# Mutations in a minibinder against a Zymomonas DUF192 domain-containing protein

The starting design was a 76-residue minibinder whose β-sheet lay against the C-terminal stretch of its target, a DUF192 domain-containing protein from Zymomonas. All structures and effects on binding described here were computed by structure prediction, and none was measured.

Target sequence: MRKILILAAAFILSANSADNTTTVDNNAAPAPIDGWTSCNMEIVTASFGTKIPMKDIPIAQTTYQINQGVSNLNSGMPIMLFLWQNPRRYAFSMRMVQRPMTVAFINDKGEIAQIENMKPNSDKQYVSDKPVHAVLEVGKGFLSSHNITIGSKIVIKQCSAPTAFPDQFFKSKDW

Starting design: MNALKYVHPIGDNQYYALAKDEDGKRFAIVVEVTEDDDLEVVHVYQENGNALLIAFASEALLEKALDLVDEYLDAQ

In silico complex, binder last:
């Protein structure tokens, strides 16, 4: 019998794999990833409520996508939102990741609760202090350059799927 | 039994599962057979034309979709 994968199991996941890119360009546009959902989002800073719109942010939400992480971002702004159905103390590793990255752990209110500046090629596991549903991974310097601190809020806007909308099923009256 | 009506192969180890939530809202859910022969939800389509993030979909809805595809594949 085939296993049904609902990402509800309590595992510490290594969300990044090998990456040979050594530089970060926080001014480039995010690059879409073939086969991945992307969402527009807004970051609302804690200090003054400044709204920072972000377009076409790739969402890692399947087992494969989470395990690949930023390794699929070979150009454009290095940014990715990780989402899980169940809150866990998720871990990030920079093993074989050569560019400096920052992770922001996001609590169930949609607020940044923890920020870790991760060293390239480090074997250290960067673990959330508390269970989280979401993590934003960005290039080093992105958060500080926009005054994004703990308490800042992530608001997900419209999302687009990687495949054509299956209109034929919704036109049917058979269900 | 209802799996034959509510499951439609896409190719590349993917299947549409047609399911309603508890409010009667209709969803087309893409389920993939992984390399390990497991079933995983990979996309959720809403009737309004927008994608729904998997983390925002109800667990009951996702379980229903997975069960439909599992049932379909067992009947093949």
């Amino acid at each position: 019998m085939r296993k049904i994968l609902i990402l509800a199991a309590a595992f510490i996941l290594s969300a990044n794999s090998a990456d040979n890119t050594t530089t970060v360009d926080n001014n480039a546009a995010p690059a879409p990833i073939d086969g991945w959902t992307s969402c527009n989002m807004e970051i609302v800073t804690a200090s003054f409520g400044t709204k920072i719109p972000m377009k076409d942010i790739p969402i890692a939400q399947t087992t494969y996508q989470i395990n690949q992480g930023v390794s699929n971002l070979n150009s454009g702004m290095p940014i990715m939102l990780f989402l899980w159905q169940n809150p866990r103390r998720y871990a990030f590793s920079m093993r074989m990741v050569q560019r400096p990255m920052t992770v922001a752990f996001i609590n169930d209110k949609g607020e940044i609760a923890q920020i870790e500046n991760m060293k390239p090629n480090s074997d250290k596991q960067y673990v959330s202090d508390k269970p989280v549903h979401a993590v934003l991974e960005v290039g080093k310097g992105f958060l500080s350059s926009h005054n994004i601190t703990i308490g800042s809020k992530i608001v997900i806007k419209q999302c687009s799927a990687p495949t054509a909308f299956p209109d034929q099923f919704f036109k049917s009256k058979d269900w | 039994m209802n799996a034959l009506k509510y499951v439609h192969p896409i190719g590349d180890n993917q299947y549409y599962a047609l399911a309603k939530d508890e409010d009667g809202k209709r969803f087309a859910i893409v389920v993939e057979v992984t390399e390990d022969d497991d079933l995983e939800v990979v996309h959720v389509y809403q009737e309004n034309g927008n994608a729904l993030l998997i983390a925002f979909a109800s667990e009951a809805l996702l379980e229903k979709a997975l069960d439909l595809v599992d049932e379909y594949l067992d009947a093949q």

Binder Y6, H8, Y16, L18, R26, A28, Y45 and E47 formed a surface for target F165, P166, F169, F170 and W175. A binder loop set L53 into a hydrophobic patch around target L83 and C159, while binder E40 and I54 hydrogen-bonded to target T63 and Q61, respectively. Each binder mutant was made from, and compared with, the best design so far, termed the reference.

(1) With L4K+H43R, predicted binding went up. Binder position 4 had no stable target contact with either side chain, and R43 rested against target P162 as the histidine had. Binder K20 lost its hydrogen bond to target W175, and binder A51 its packing against target C159. These contacts did not explain the gain, and neither mutation could be credited alone. Both entered the reference.

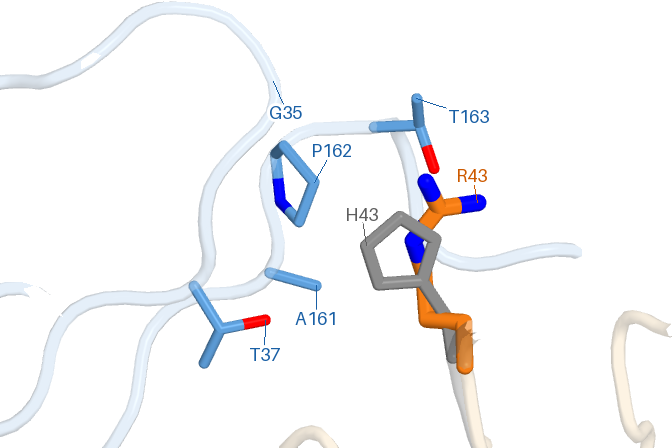
H43R beside target A161, P162 and T163, with the old side chain gray, the new one orange and target residues blue. Each close-up shows one of several predicted models, with close polar atoms joined by dashes; only those that persist from model to model count as bonds in the text.

(2) D37F left the design an about equally good binder in the prediction, and was not kept. Both side chains, on the fourth strand, only grazed target M1, so the ring probably found little to bury itself against. Binder Y45 lost its hydrogen bond to the backbone of target T163 at no evident cost.

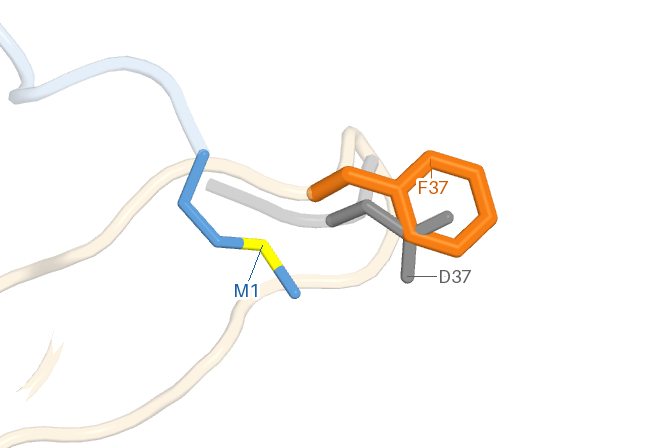
D37F with target M1.

(3) After E63L, predicted affinity was on a par with the reference, which was retained. This helix position exchanged a salt bridge to target R2 for packing against target I6, while binder D37 and D38 gained contacts with target R2, K3 and L5. Extra contact with the target's N-terminal segment appeared to be worth little.

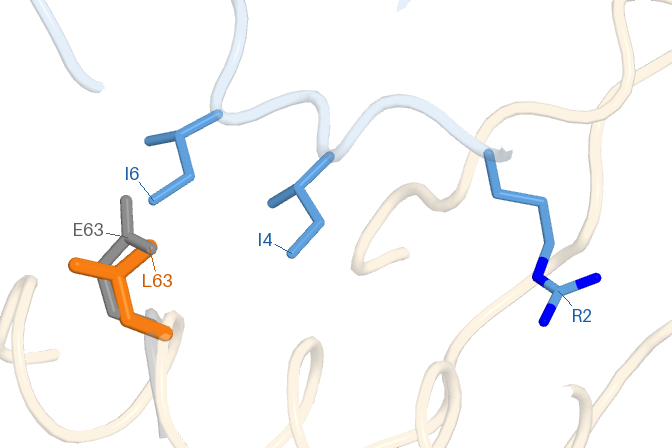
E63L with target R2, I4 and I6.

(4) Modelled binding after R43Y was reduced, so arginine stayed. On the fourth strand, tyrosine preserved the packing against target P162 and added a hydrogen bond to the backbone of target G35. The contacts thus did not account for the loss, although a flexible, charged side chain may have suited this site better than a ring.

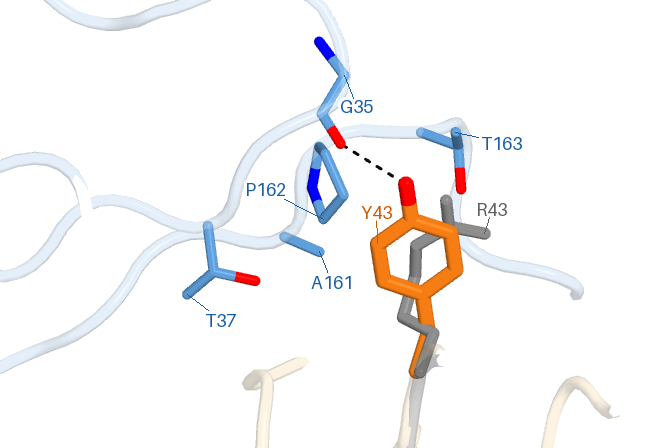
R43Y with target G35, P162 and T163.

(5) L53P was predicted to strengthen binding and was carried forward. Leucine had touched target C39, I59, L83, I156 and C159, whereas proline reached only L83 and C159. Nearby, however, binder A51 gained a backbone-to-backbone hydrogen bond with target C159 and packed against target C159 and S160. Proline restricts the backbone and may have held the loop in a shape suited to this pairing. The gain came although binder R43 left target P162 and binder Y45 lost its bond to the backbone of target T163.

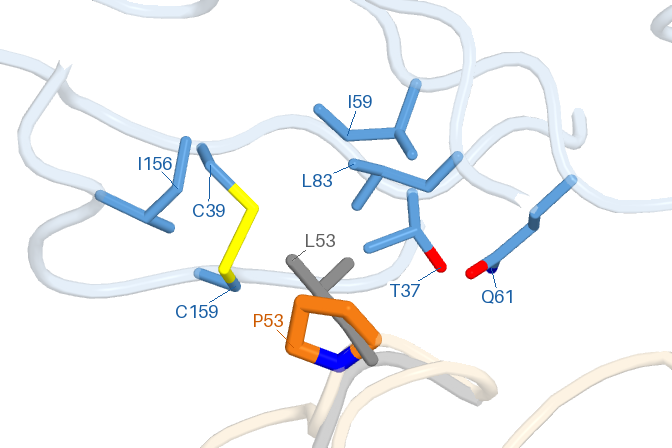
L53P among target C39, I59, L83, I156 and C159.

(6) With D70E, computed binding stayed about where it was, and the mutation was dropped. The aspartate, on the binder's helix, had formed a salt bridge with target R2, while the longer glutamate found no lasting partner. That bridge therefore seemed dispensable.

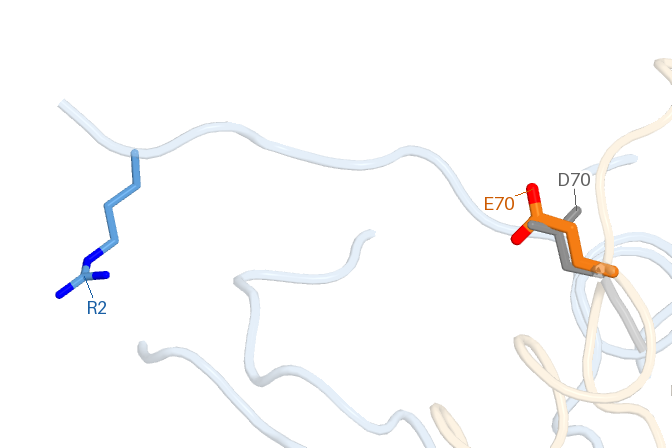
D70E with target R2.

(7) H8M+Y45T left a far weaker predicted binder and was discarded. In the reference, binder H8 lay against target F169, while binder Y45 packed against target A161, F165 and P166 and hydrogen-bonded to target T163. The mutant could not be placed reliably, so its contacts were unknown. Removing two rings from a largely aromatic interface plausibly cost packing, but the two effects could not be separated.

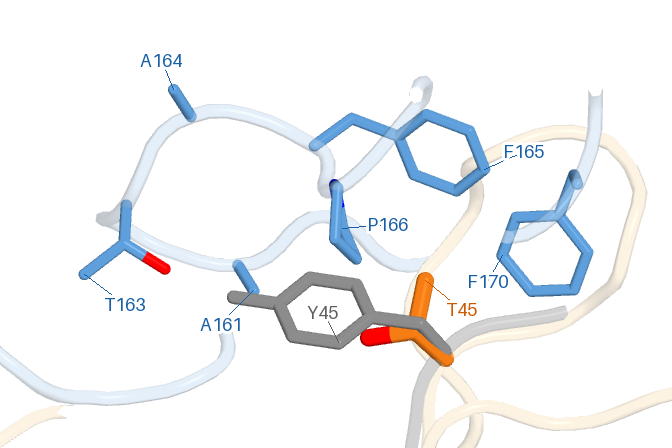
Y45T, laid onto the reference pose, with target A161, T163, F165 and P166.

(8) After L39I+E47F, the binder showed a large loss in predicted affinity, and the reference stood. Binder L39 had touched target R2, and binder E47 had lain against target F170. No dependable complex emerged for the mutant. Branching near the backbone at position 39 or a bulky ring in the loop at 47 could have been responsible.

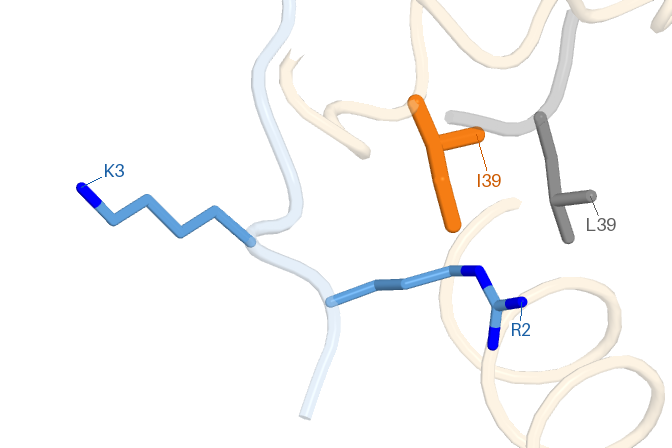
L39I with target R2 and K3.

(9) Predicted binding after E63D was essentially unchanged, and glutamate was retained. In this reference, binder E63 no longer held a steady target contact, and the shorter aspartate made none either, consistent with a peripheral role for the position.

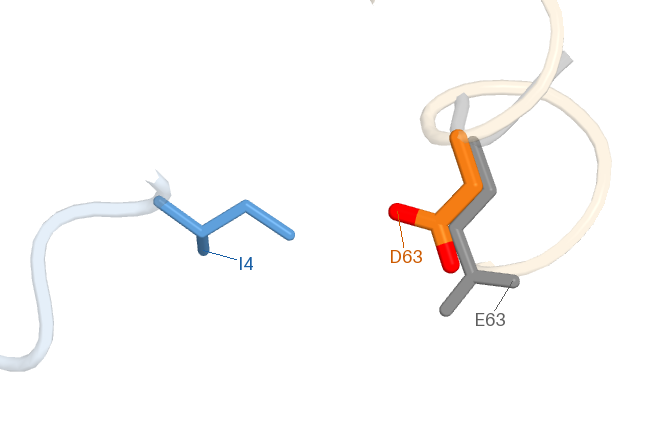
E63D with target I4.

(10) L18M was predicted to weaken binding greatly and was rejected. From the second strand, leucine had packed against target F169 and W175; with methionine, the binder's placement became uncertain. Since both residues are hydrophobic, the site probably depended on leucine's branched shape, which the more flexible methionine lacks.

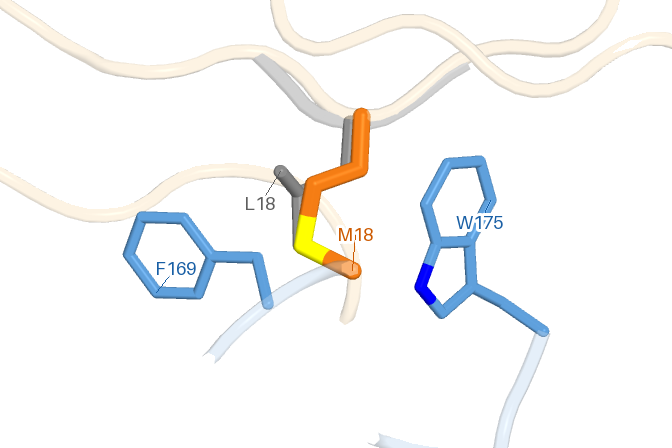
L18M with target F169 and W175.

(11) With A28G, modelled binding fell sharply, so alanine stayed. Its methyl group, on the third strand, had touched target F170, and the mutant had no well-defined binding mode. Glycine removes that group and is poorly suited to β-strands, so both packing and sheet stability may have suffered.

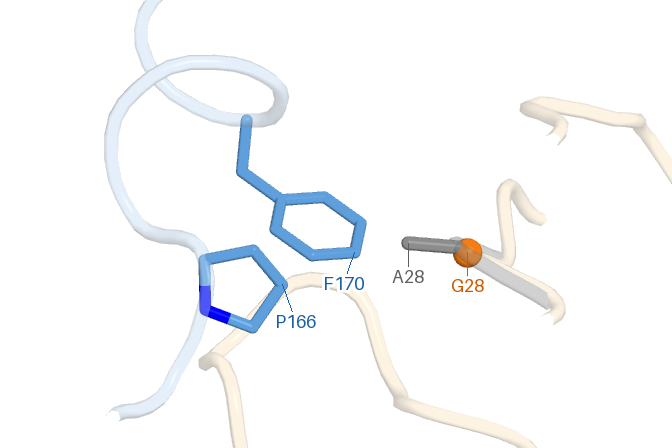
A28G, laid onto the reference pose, with target P166 and F170.

(12) Y45W made the design a stronger binder in the prediction and became the reference. Tryptophan kept the packing against target A161, F165 and P166 but gave up tyrosine's hydrogen bond to target T163. Binder R43 now bonded to that threonine, and binder N50 to the backbone of target C159. The larger ring probably covered the nonpolar patch better, and the hydroxyl appeared unnecessary.

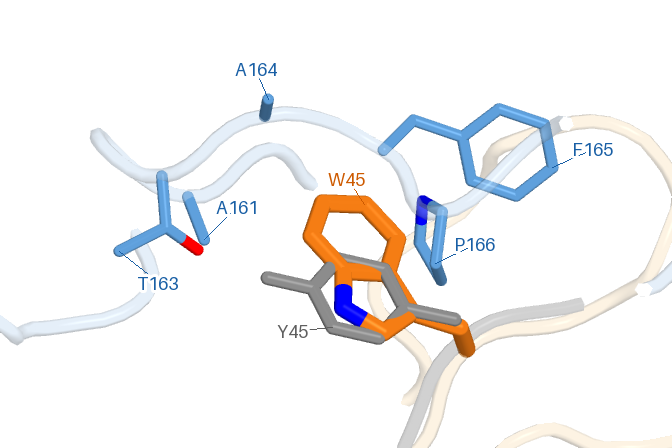
Y45W with target A161, T163, F165 and P166.

(13) After D74E, expected affinity roughly matched the reference, and the mutation was not adopted. Neither acid, near the end of the binder's helix, engaged the target consistently. Binder I54 lost its contact with target Q85 without apparent penalty.

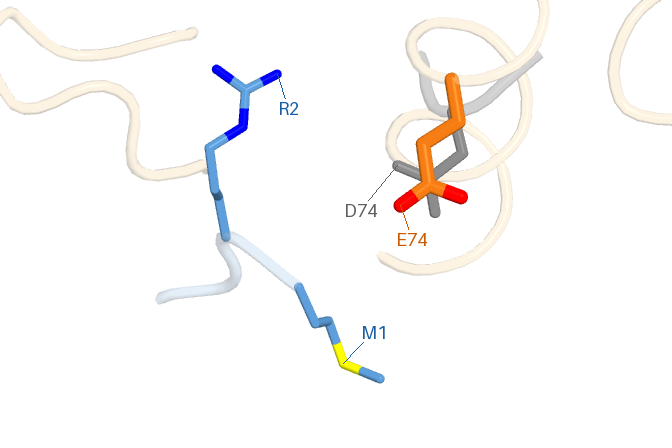
D74E with target M1 and R2.

(14) Computed binding after A28F was greatly reduced, and the reference was kept. Alanine had fitted against target F170, whereas the mutant gave no trustworthy arrangement. A phenyl ring probably crowded the site. Together with A28G, this suggested a space suited to about one methyl group.

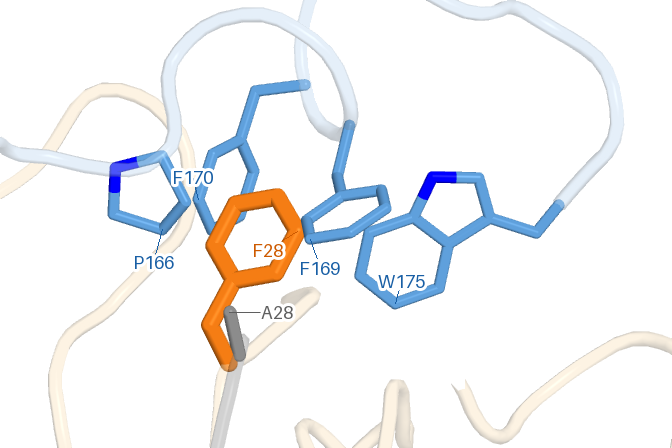
A28F, laid onto the reference pose, with target P166, F169, F170 and W175.

(15) A51G was predicted to weaken binding severely and was set aside. Alanine had paired its backbone with target C159 and packed against target C159 and S160; the mutant's contacts could not be established. Glycine can form the same hydrogen bond, so lost methyl packing or a looser loop was the likelier cause.

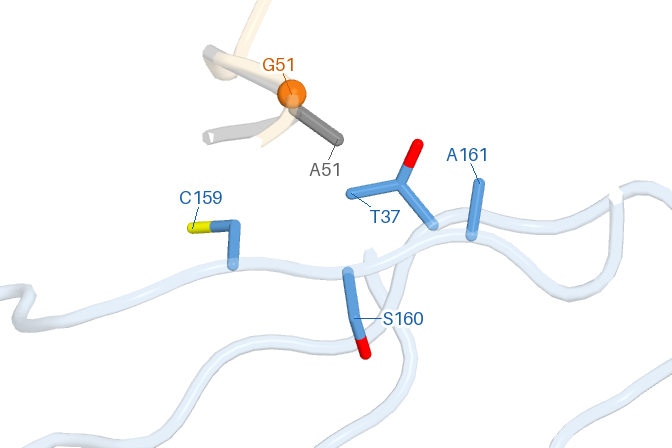
A51G, laid onto the reference pose, with target C159, S160 and A161.

(16) With E47I+L66G, predicted binding dropped steeply, and neither mutation was kept. Binder E47 had touched target F170, binder L66 had no regular target contact, and the mutant could not be positioned with confidence. Glycine may have destabilized the helix, or isoleucine disturbed the loop. Both mutants that replaced E47 fared badly, but neither isolated it.

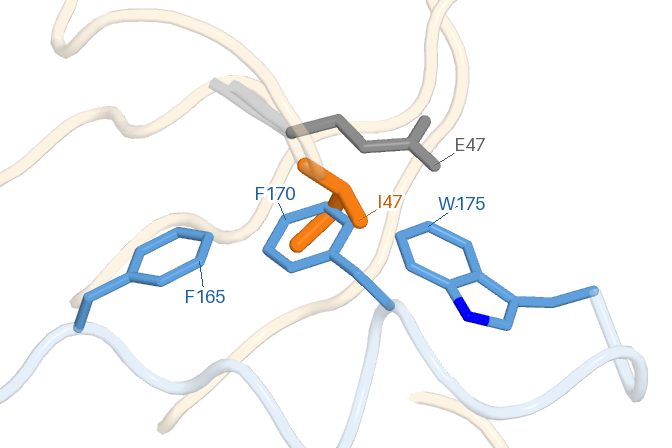
E47I, laid onto the reference pose, with target F165, F170 and W175.

The best design was mutant 12, which carried L4K+H43R+Y45W+L53P. Its interface was confidently modelled, and its predicted binding was far better than that of the starting design.

Final design: MNAKKYVHPIGDNQYYALAKDEDGKRFAIVVEVTEDDDLEVVRVWQENGNALPIAFASEALLEKALDLVDEYLDAQ

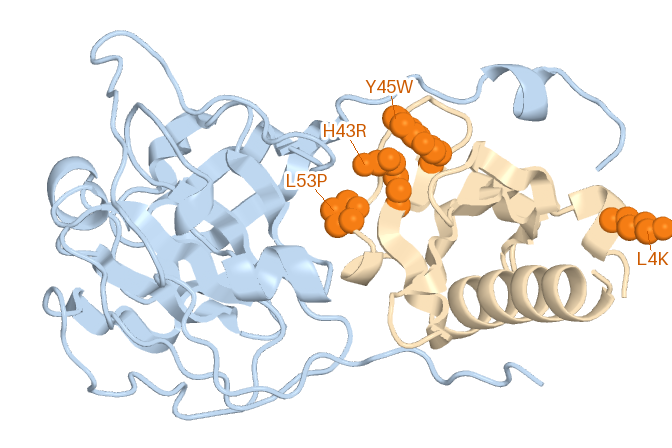
The final complex, with the target pale blue, the binder pale orange and side chains that differ from the start as orange spheres.

The predictions favored a closely fitted sheet against the target's C-terminal aromatic residues: a large aromatic ring at binder position 45 for target F165 and P166, leucine at 18 for target F169 and W175, and alanine at 28 for target F170. Binder Y6, H8, Y16, R26 and E47 completed this surface, although none was tested alone, and arginine was preferred to tyrosine at 43. In the binder's loop, the predictions favored alanine at 51 and proline at 53, which together appeared to support backbone pairing with target C159. They disfavored glycine at 28 or 51, a bulky ring at 28 and methionine at 18, and showed no benefit from the mutations at 37, 63, 70 and 74 near the target's N-terminus.